Engineer: The target is a Paraburkholderia response regulator, or possibly one domain of it: MGRRIAIAQTRLMDQSFAKLPVYVIEDSALVLRQLVALVRATGLAEVVGTADDANKALSDIASLRPDVVLIDLHLRVGSGMDVIAGMKQAGCPAISIALTNHATQMVRDAACAAGVDYFYDKTSEFMLAIARIGEIARARVAREDRH

The starting design is a 77-residue minibinder: MPEKMTEEELEEYLKELKEAAKIAAAARKSLQRMIRAARKRGDEERAEFLVRLLKALIKNFPEIKKEAYEKLKRYLQ

Predicted starting complex, target first:
């Protein structure tokens, strides 16, 4: 019956309009600004934290508990691969999206083996990564509406 | 900033600016292609979403250029 949906929708209207929490790992300040602006432009997601190194990222992810982590694999300090591996080891439920200038098959295979959920080339697939975040956010809203 | 950027800091900043510009240009072309594909399929909700992203991209890049110009001005002072 629609009572479950109606009651949940009433209580969840404030929460179901809460934006998808995204954490972004990128060591170029200018690229980071582009990512943040575009994540916000989805209208369904917000950036809850950022890092330019793997150790800070893993600490923040544990404390902030984002739903999505967008990960530049090539960092000046540490490696985005270490973030993927650390999230897996911690049993972190967040969806991981790799974004890298070095999207060779070898790097893709390594990231997939480490447990990344999505992998995109930073130059040619930049907007596919952003669109994926929008799709994840829409799917989240649809699930919450059914409960 | 209280002090001028070093030449090394400026060179690194200009490399970051070039990377951001390259990504923005490729993203614009990708969005235009994605919008056309969505409209061809009749998926107007996706097309409108993608247009929103394109508008944000176009707005954000001039702001990055403005910041780069002001940072360059501080280097020359």
């Amino acid at each position: 019956m629609g009572r479950r949906i109606a009651i949940a929708q009433t209580r969840l209207m404030d929460q179901s309009f809460a934006k998808l929490p995204v954490y972004v790992i990128e060591d170029s300040a200018l690229v980071l600004r582009q990512l943040v602006a575009l994540v916000r432009a989805t209208g369904l997601a917000e950036v809850v934290g950022t890092a330019d190194d793997a150790n800070k990222a893993l600490s923040d992810i544990a404390s902030l508990r984002p739903d999505v982590v967008l990960i530049d694999l090539h960092l000046r300090v540490g490696s985005g691969m270490d973030v993927i591996a650390g999230m897996k080891q911690a049993g972190c439920p967040a969806i991981s999206i790799a974004l890298t200038n070095h999207a060779t098959q070898m790097v893709r295979d390594a990231a997939c083996a480490a447990g990344v959920d999505y992998f995109y080339d930073k130059t040619s697939e930049f907007m596919l990564a952003i669109a994926r975040i929008g799709e994840i956010a829409r799917a989240r809203v649809a699930r919450e509406d059914r409960h | 900033m209280p002090e001028k950027m070093t030449e090394e800091e400026l060179e690194e900043y200009l490399k970051e600016l070039k990377e951001a510009a390259k990504i923005a240009a490729a993203a614009r072309k990708s969005l235009q292609r994605m919008i056309r594909a969505a409209r061809k399929r009749g998926d107007e909700e996706r097309a409108e979403f993608l247009v929103r992203l394109l508008k944000a991209l176009i707005k954000n890049f001039p702001e990055i250029k403005k910041e780069a110009y002001e940072k360059l001005k501080r280097y020359l002072q």

Where do they meet?

Analyst: Two binder helices cover a site that includes the target's helical stretch from Ala29 to Thr42, its Lys122 to Glu125 loop, and the helix beginning with Phe126 and Met127. All structures here are model-generated, and the binding effects are predicted from them, not measured.

Engineer: Binder Leu17 and Ala26, in helix 1, rest against target Leu30 and Thr123 respectively. With L17W and A26T, would the binder hold on more firmly?

Analyst: No, it is predicted to hold about as firmly as before. Both larger side chains keep the same partners, which suggests spare room but little to gain. The start remains the working design.

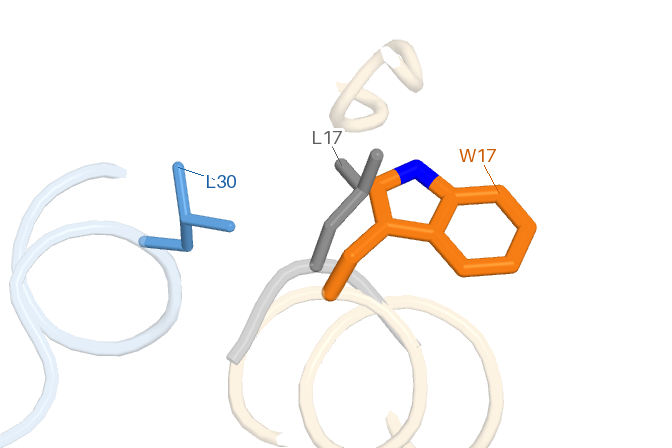
L17W beside target Leu30, with the old side chain gray, the new one orange and the target blue. Only one of the repeated predictions is pictured each time, with dashes for its possible hydrogen bonds; the text counts only contacts that most of the models share.

Engineer: Binder Ile23, in helix 1, nestles among target Val31, Lys122 and Phe126. Is I23T likely to strengthen binding?

Analyst: No, predicted binding is far weaker, so isoleucine stays. Of those partners, threonine keeps only Phe126. In this design, the smaller, more polar side chain probably gives up useful hydrophobic contact.

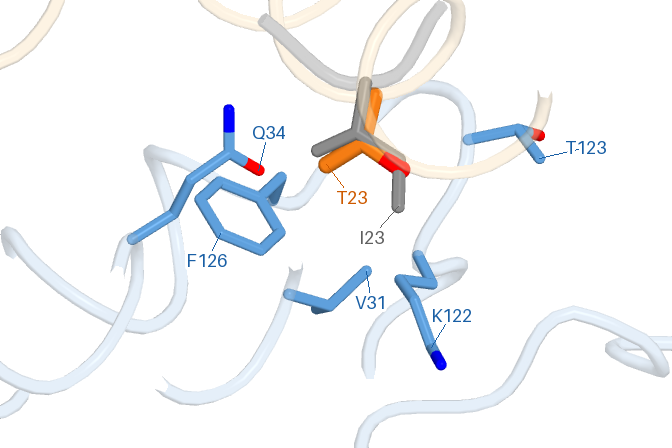
I23T among target Val31, Gln34, Lys122, Thr123 and Phe126.

Engineer: In binder helix 1, Glu16 forms a salt bridge with target Arg76, while Ala27 and Met34 touch target Met127 and Leu128. How do E16D, A27D and M34V alter recognition?

Analyst: Predicted recognition worsens sharply, and the mutant is dropped. It has no reliable placement on the target, so its contacts are unknown. A charge beside hydrophobic Met127 is one suspect among the three changes.

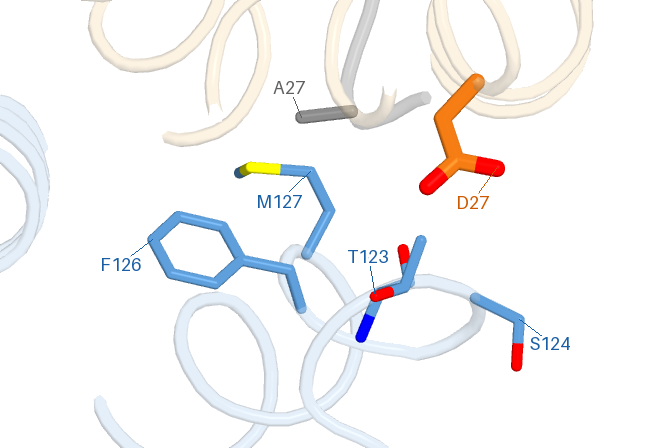
A27D, overlaid on the earlier pose, near target Thr123, Ser124, Phe126 and Met127.

Engineer: Binder Asn60, in helix 2, lies against target Ala37. Is N60V worth making?

Analyst: Probably, yes. A gain in binding is predicted, and N60V enters the working design. Valine still meets Ala37, whose methyl group plausibly suits a nonpolar neighbour better. Binder Glu63 also gains a salt bridge with target Arg33.

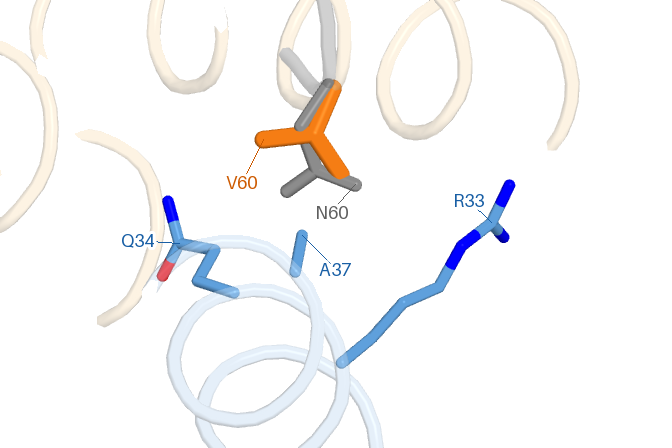
N60V beside target Arg33, Gln34 and Ala37.

Engineer: Binder Phe49, in helix 2, covers target Thr42, Ala131 and Gly134. True or false: F49Y would boost affinity.

Analyst: False; predicted affinity stays about level, and phenylalanine remains. Tyrosine retains only Thr42, so the other two contacts may matter little.

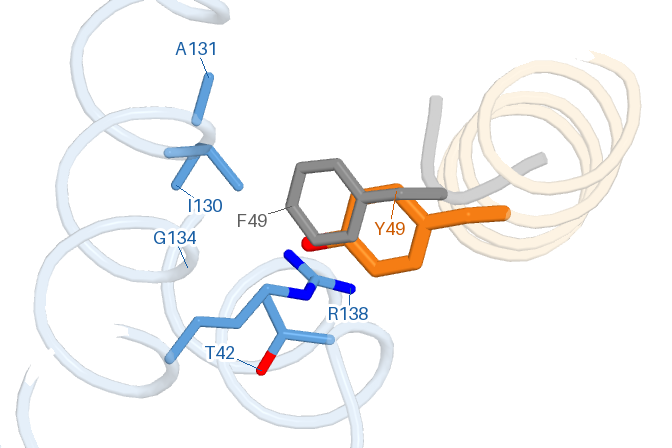
F49Y near target Thr42, Ala131 and Gly134.

Engineer: Nearby, binder Glu45 just grazes target Arg138. Would E45D together with F49Y give a firmer hold?

Analyst: No, the expected hold is much the same, and neither is kept. Tyrosine again meets Thr42, while the shorter aspartate has no stable partner. That marginal contact seems dispensable.

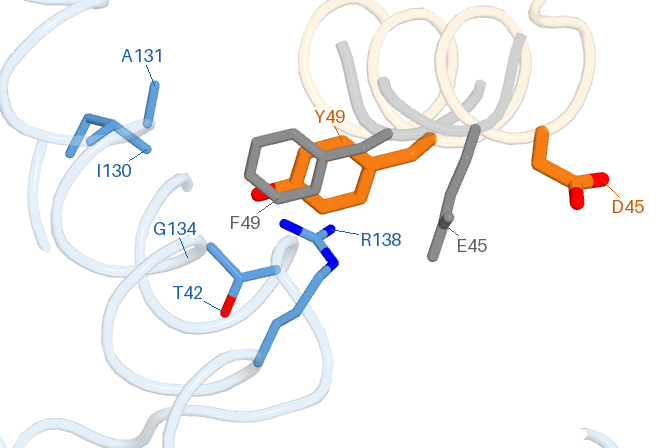
F49Y and E45D near target Thr42, Ala131, Gly134 and Arg138.

Engineer: Binder Ala27 sits against target Met127, which binder Ser30 only brushes, and binder Glu63 pairs with target Arg33. Are A27S, S30E and E63D likely to strengthen binding?

Analyst: No, they are predicted to weaken it greatly, and all are discarded. No trustworthy bound arrangement emerges. Added polarity around Met127 or a shorter reach toward Arg33 could be responsible.

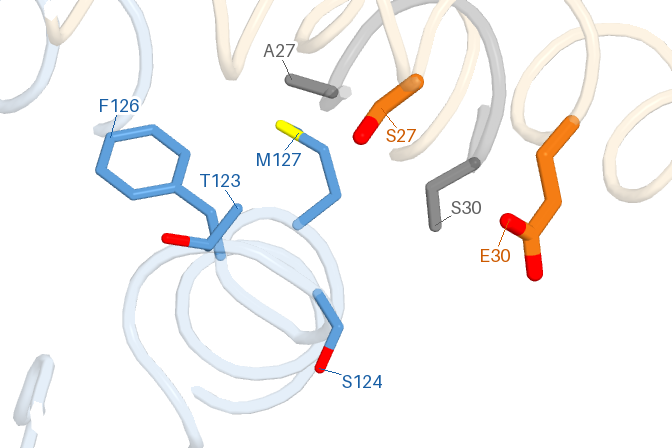
A27S and S30E, overlaid on the earlier pose, near target Thr123, Ser124, Phe126 and Met127.

Engineer: Binder Ile23 still touches target Val31, Lys122 and Phe126. How does I23V alter recognition?

Analyst: Modelled recognition worsens, so isoleucine stays. Valine keeps only Phe126, and the binder also loses contacts with target Ser28 and Thr123. Since valine is nonpolar too, reach appears to matter in this working design.

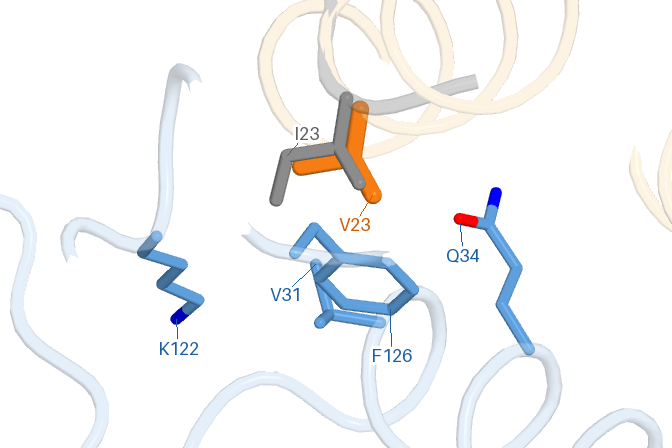
I23V among target Val31, Gln34, Lys122 and Phe126.

Engineer: Binder Glu16 meets target Ser28 and Arg76, binder Ser30 skims target Met127, and Leu50 in binder helix 2 has no stable partner. Are E16Q, S30Q and L50Y worth making?

Analyst: Probably, yes. Binding is predicted to improve, and all three join the working design. Binder Gln30 hydrogen-bonds to the backbone of target Thr123, Ser124, Phe126 and Met127. Binder Gln16 trades the salt bridge for contact with target Leu30 and a hydrogen bond to target Ala29's backbone, while Tyr50 hardly reaches target Ala131. Glutamine's amide can both donate and accept hydrogen bonds, which plausibly suits exposed backbone, but no single change can take the credit.

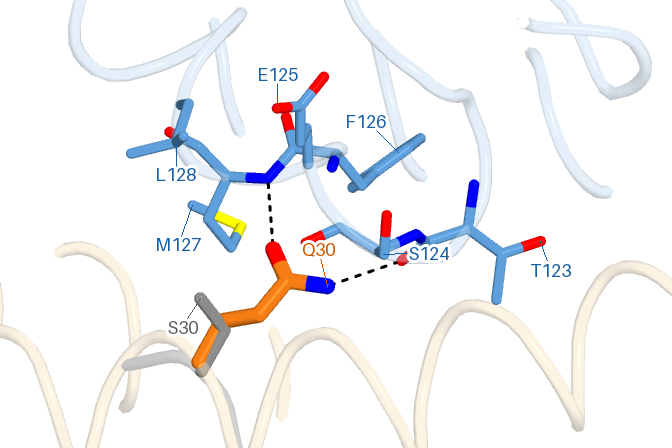
S30Q beside target Thr123 through Leu128, with the old binder overlaid on the new pose.

Engineer: Leu72, in binder helix 2, makes no lasting target contact. True or false: L72I would boost affinity.

Analyst: False; computed affinity is about level, presumably because isoleucine also lies away from the interface. Leucine stays.

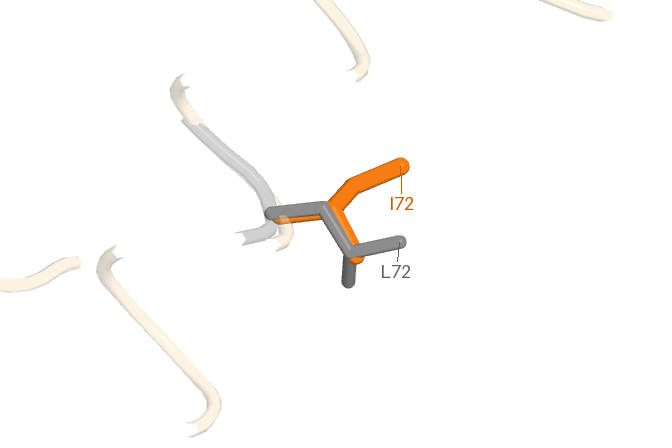
L72I, with no target residue close enough to draw.

Engineer: Binder Leu17 and Ala20 touch target Leu30, and Ala20's backbone hydrogen-bonds to target Gln34. In helix 2, binder Ala56 grazes target Ala37, Leu38 and Ala41. Would L17M, A20I and A56S tighten the hold?

Analyst: No, the predicted hold is about as before, and none is kept. Methionine retains Leu30, isoleucine spans target Leu30, Val31 and Gln34, and serine stays marginal. The contacts don't explain why the extra packing brings no gain.

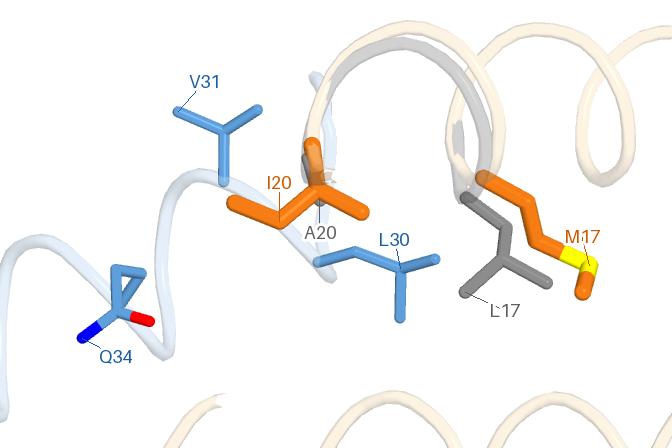
A20I and L17M beside target Leu30, Val31 and Gln34.

Engineer: Binder Glu19, in helix 1, pairs with target Lys122, hydrogen-bonds to Asn101 and touches Val31, though near the target's like-charged Glu26. Binder Ile64, in helix 2, lies across target Leu30, Arg33 and Gln34. Are E19D and I64A likely to strengthen binding?

Analyst: No, weaker binding is predicted, and both are dropped. Aspartate has no stable contact, and alanine scarcely reaches Leu30 and Arg33. Both seem too short, though their effects can't be separated.

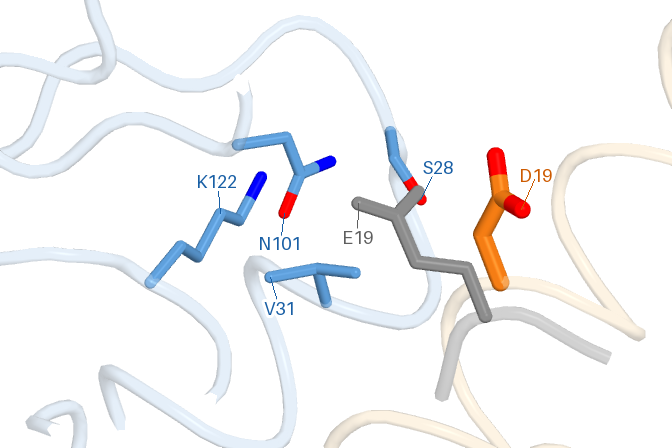
E19D near target Ser28, Val31, Asn101 and Lys122.

Engineer: Lys22 and Ala26, in binder helix 1, both lean on target Thr123. How do K22P and A26K alter recognition?

Analyst: Recognition is predicted to worsen, so neither is adopted. The new lysine keeps Thr123, proline loses it, and binder Glu19 lets go of target Val31 and Asn101. Proline may distort the helix, since it lacks a backbone amide hydrogen, but the lysine could contribute.

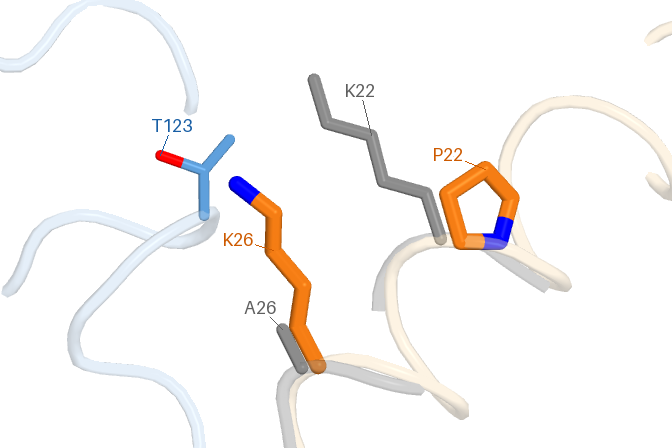
A26K and K22P beside target Thr123.

Engineer: Binder Ala24, in helix 1, brushes target Gln34. Binder Arg46, in helix 2, pairs with target Glu135 but sits near target Arg138. Are A24F and R46A worth making?

Analyst: Probably, yes. Predicted binding rises, and both enter the working design. Phenylalanine still only brushes Gln34, alanine has no stable partner, and binder Ile23 loses target Val31. Relief of repulsion from Arg138 may outweigh the lost salt bridge, but neither change is tested alone.

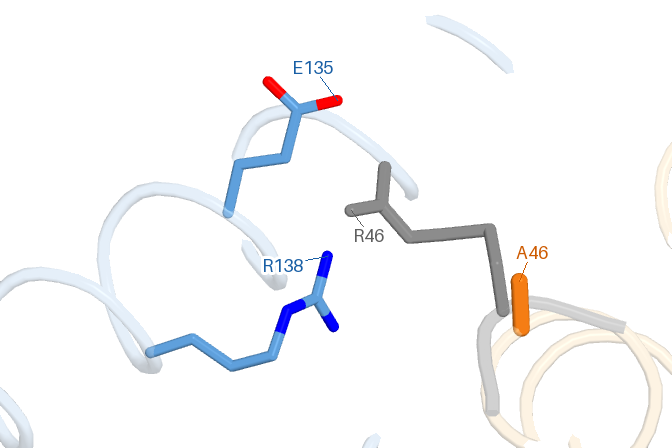
R46A near target Glu135 and Arg138.

Engineer: Glu12 and Lys15, in binder helix 1, have no regular target partners. True or false: E12D with K15R would boost affinity.

Analyst: False; expected affinity stays about level, and neither is kept. Arginine remains unengaged, while aspartate gains a salt bridge with target Arg76, perhaps too exposed to water to add much.

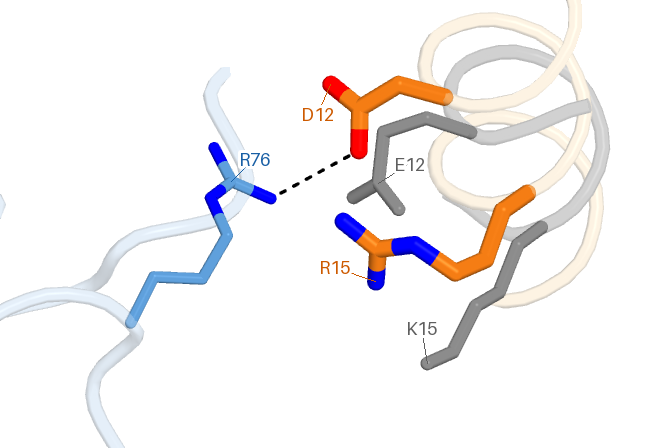
E12D and K15R with target Arg76.

Engineer: Binder Ile23 now touches target Lys122 and Phe126, and binder Lys15 is still free. Would K15R with I23T give a firmer hold?

Analyst: No, the modelled hold is about the same, and the working design stands. Threonine meets target Gln34 and Phe126, and arginine finds no partner. I23T was very costly in the starting design, so context evidently matters. Perhaps the adopted changes compensate, or isoleucine has less to lose without target Val31.

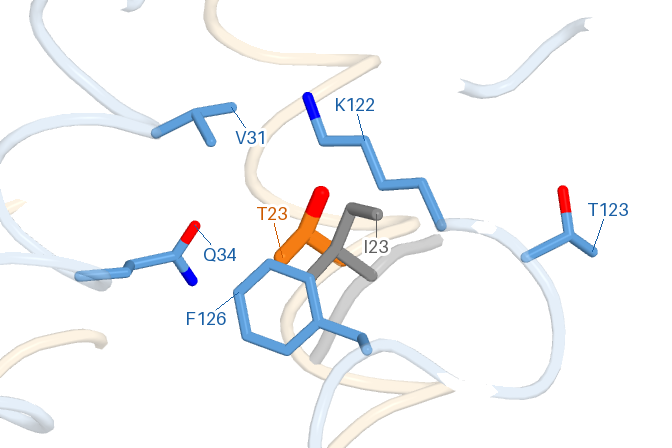
I23T with target Val31, Gln34, Lys122, Thr123 and Phe126.

Engineer: Binder Ala26 rests on target Thr123. Is A26V likely to strengthen binding?

Analyst: No, it is predicted to be roughly neutral, so alanine stays. Valine keeps Thr123. Binder Ile23 regains target Val31 while binder Gln30 loses its hydrogen bond to Thr123, shifts that may cancel.

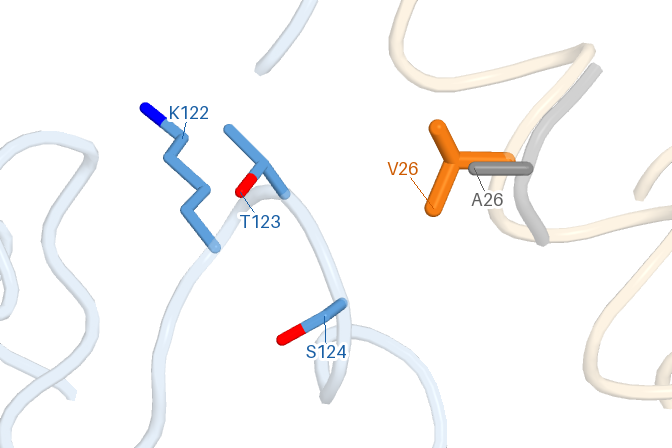
A26V beside target Lys122, Thr123 and Ser124.

Engineer: Binder Lys15 has no persistent contact. How does K15R alone alter recognition?

Analyst: Predicted recognition is essentially unchanged, and lysine stays. Arginine carries the same charge and is equally unengaged, which probably explains it.

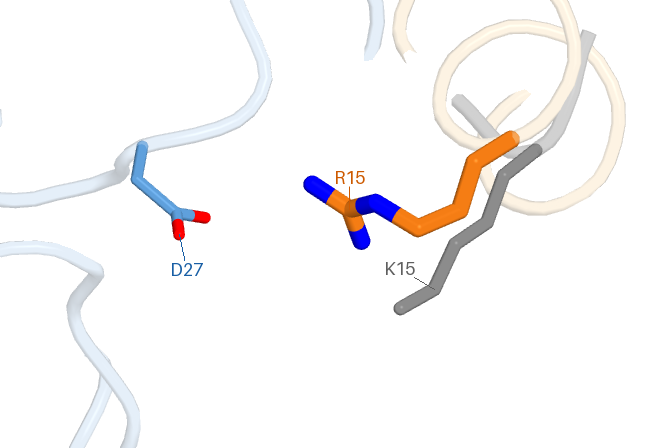
K15R with target Asp27.

Engineer: Binder Ala27 lies against target Met127. Is A27D worth making on its own?

Analyst: Probably not; binding is predicted to fall, and alanine remains. Aspartate presses against target Phe126 and Met127, likely a poor environment for a charge. Binder Gln30 also loses its hydrogen bond to Phe126, and binder Ala26 parts from target Thr123.

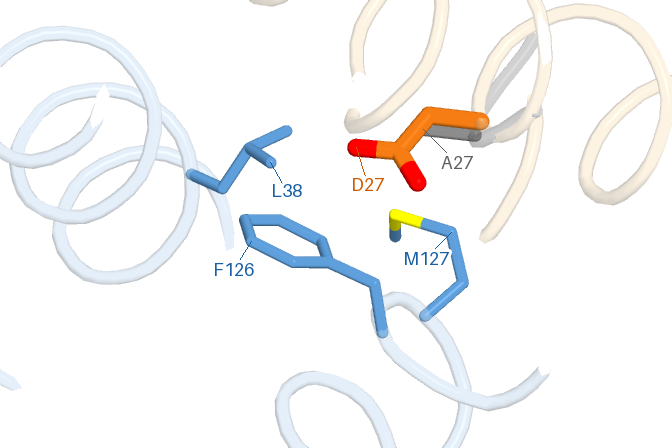
A27D among target Leu38, Phe126 and Met127.

Engineer: Which design is best overall?

Analyst: The working design carrying E16Q, A24F, S30Q, R46A, L50Y and N60V. Its interface is confidently modelled, and its predicted binding is far better than the start's: MPEKMTEEELEEYLKQLKEAAKIFAAARKQLQRMIRAARKRGDEEAAEFYVRLLKALIKVFPEIKKEAYEKLKRYLQ

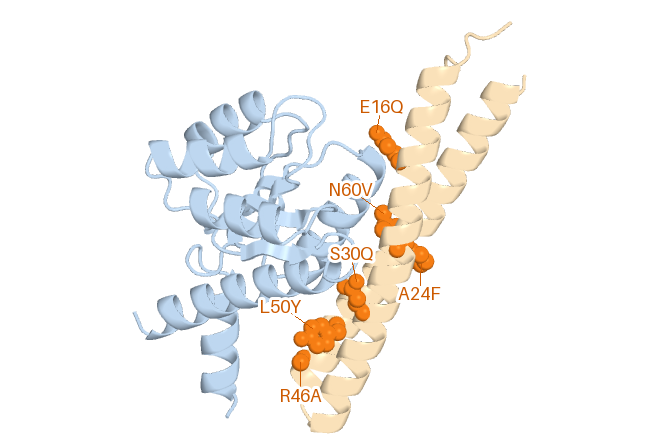
The final complex, with the target pale blue, the binder pale orange and side chains that differ from the start as orange spheres.

Engineer: What does this target want from a binder?

Analyst: The predictions favor a nonpolar core edged with polar contacts. Binder Tyr13, Leu17, Ala20 and Ile64 surround target Leu30, while binder Ala27, Leu31, Met34 and Leu53 surround target Met127, though several of these are never varied. Single changes support valine at binder position 60, alanine over aspartate at 27, and isoleucine at 23, at least in the earlier designs.

Grouped changes give less certain support for glutamines at 16 and 30, the latter bonding to target backbone, for a glutamate at 19 that reaches target Lys122, and for a large nonpolar residue at 64. Binder Glu63 and Glu67 complement target Arg33. The predictions argue against negative charge at 27 and, more tentatively, against proline at 22, shorter side chains at 19 and 64, and positive charge beside target Arg138. Extra bulk at binder positions 17, 20 and 26 brings no predicted gain.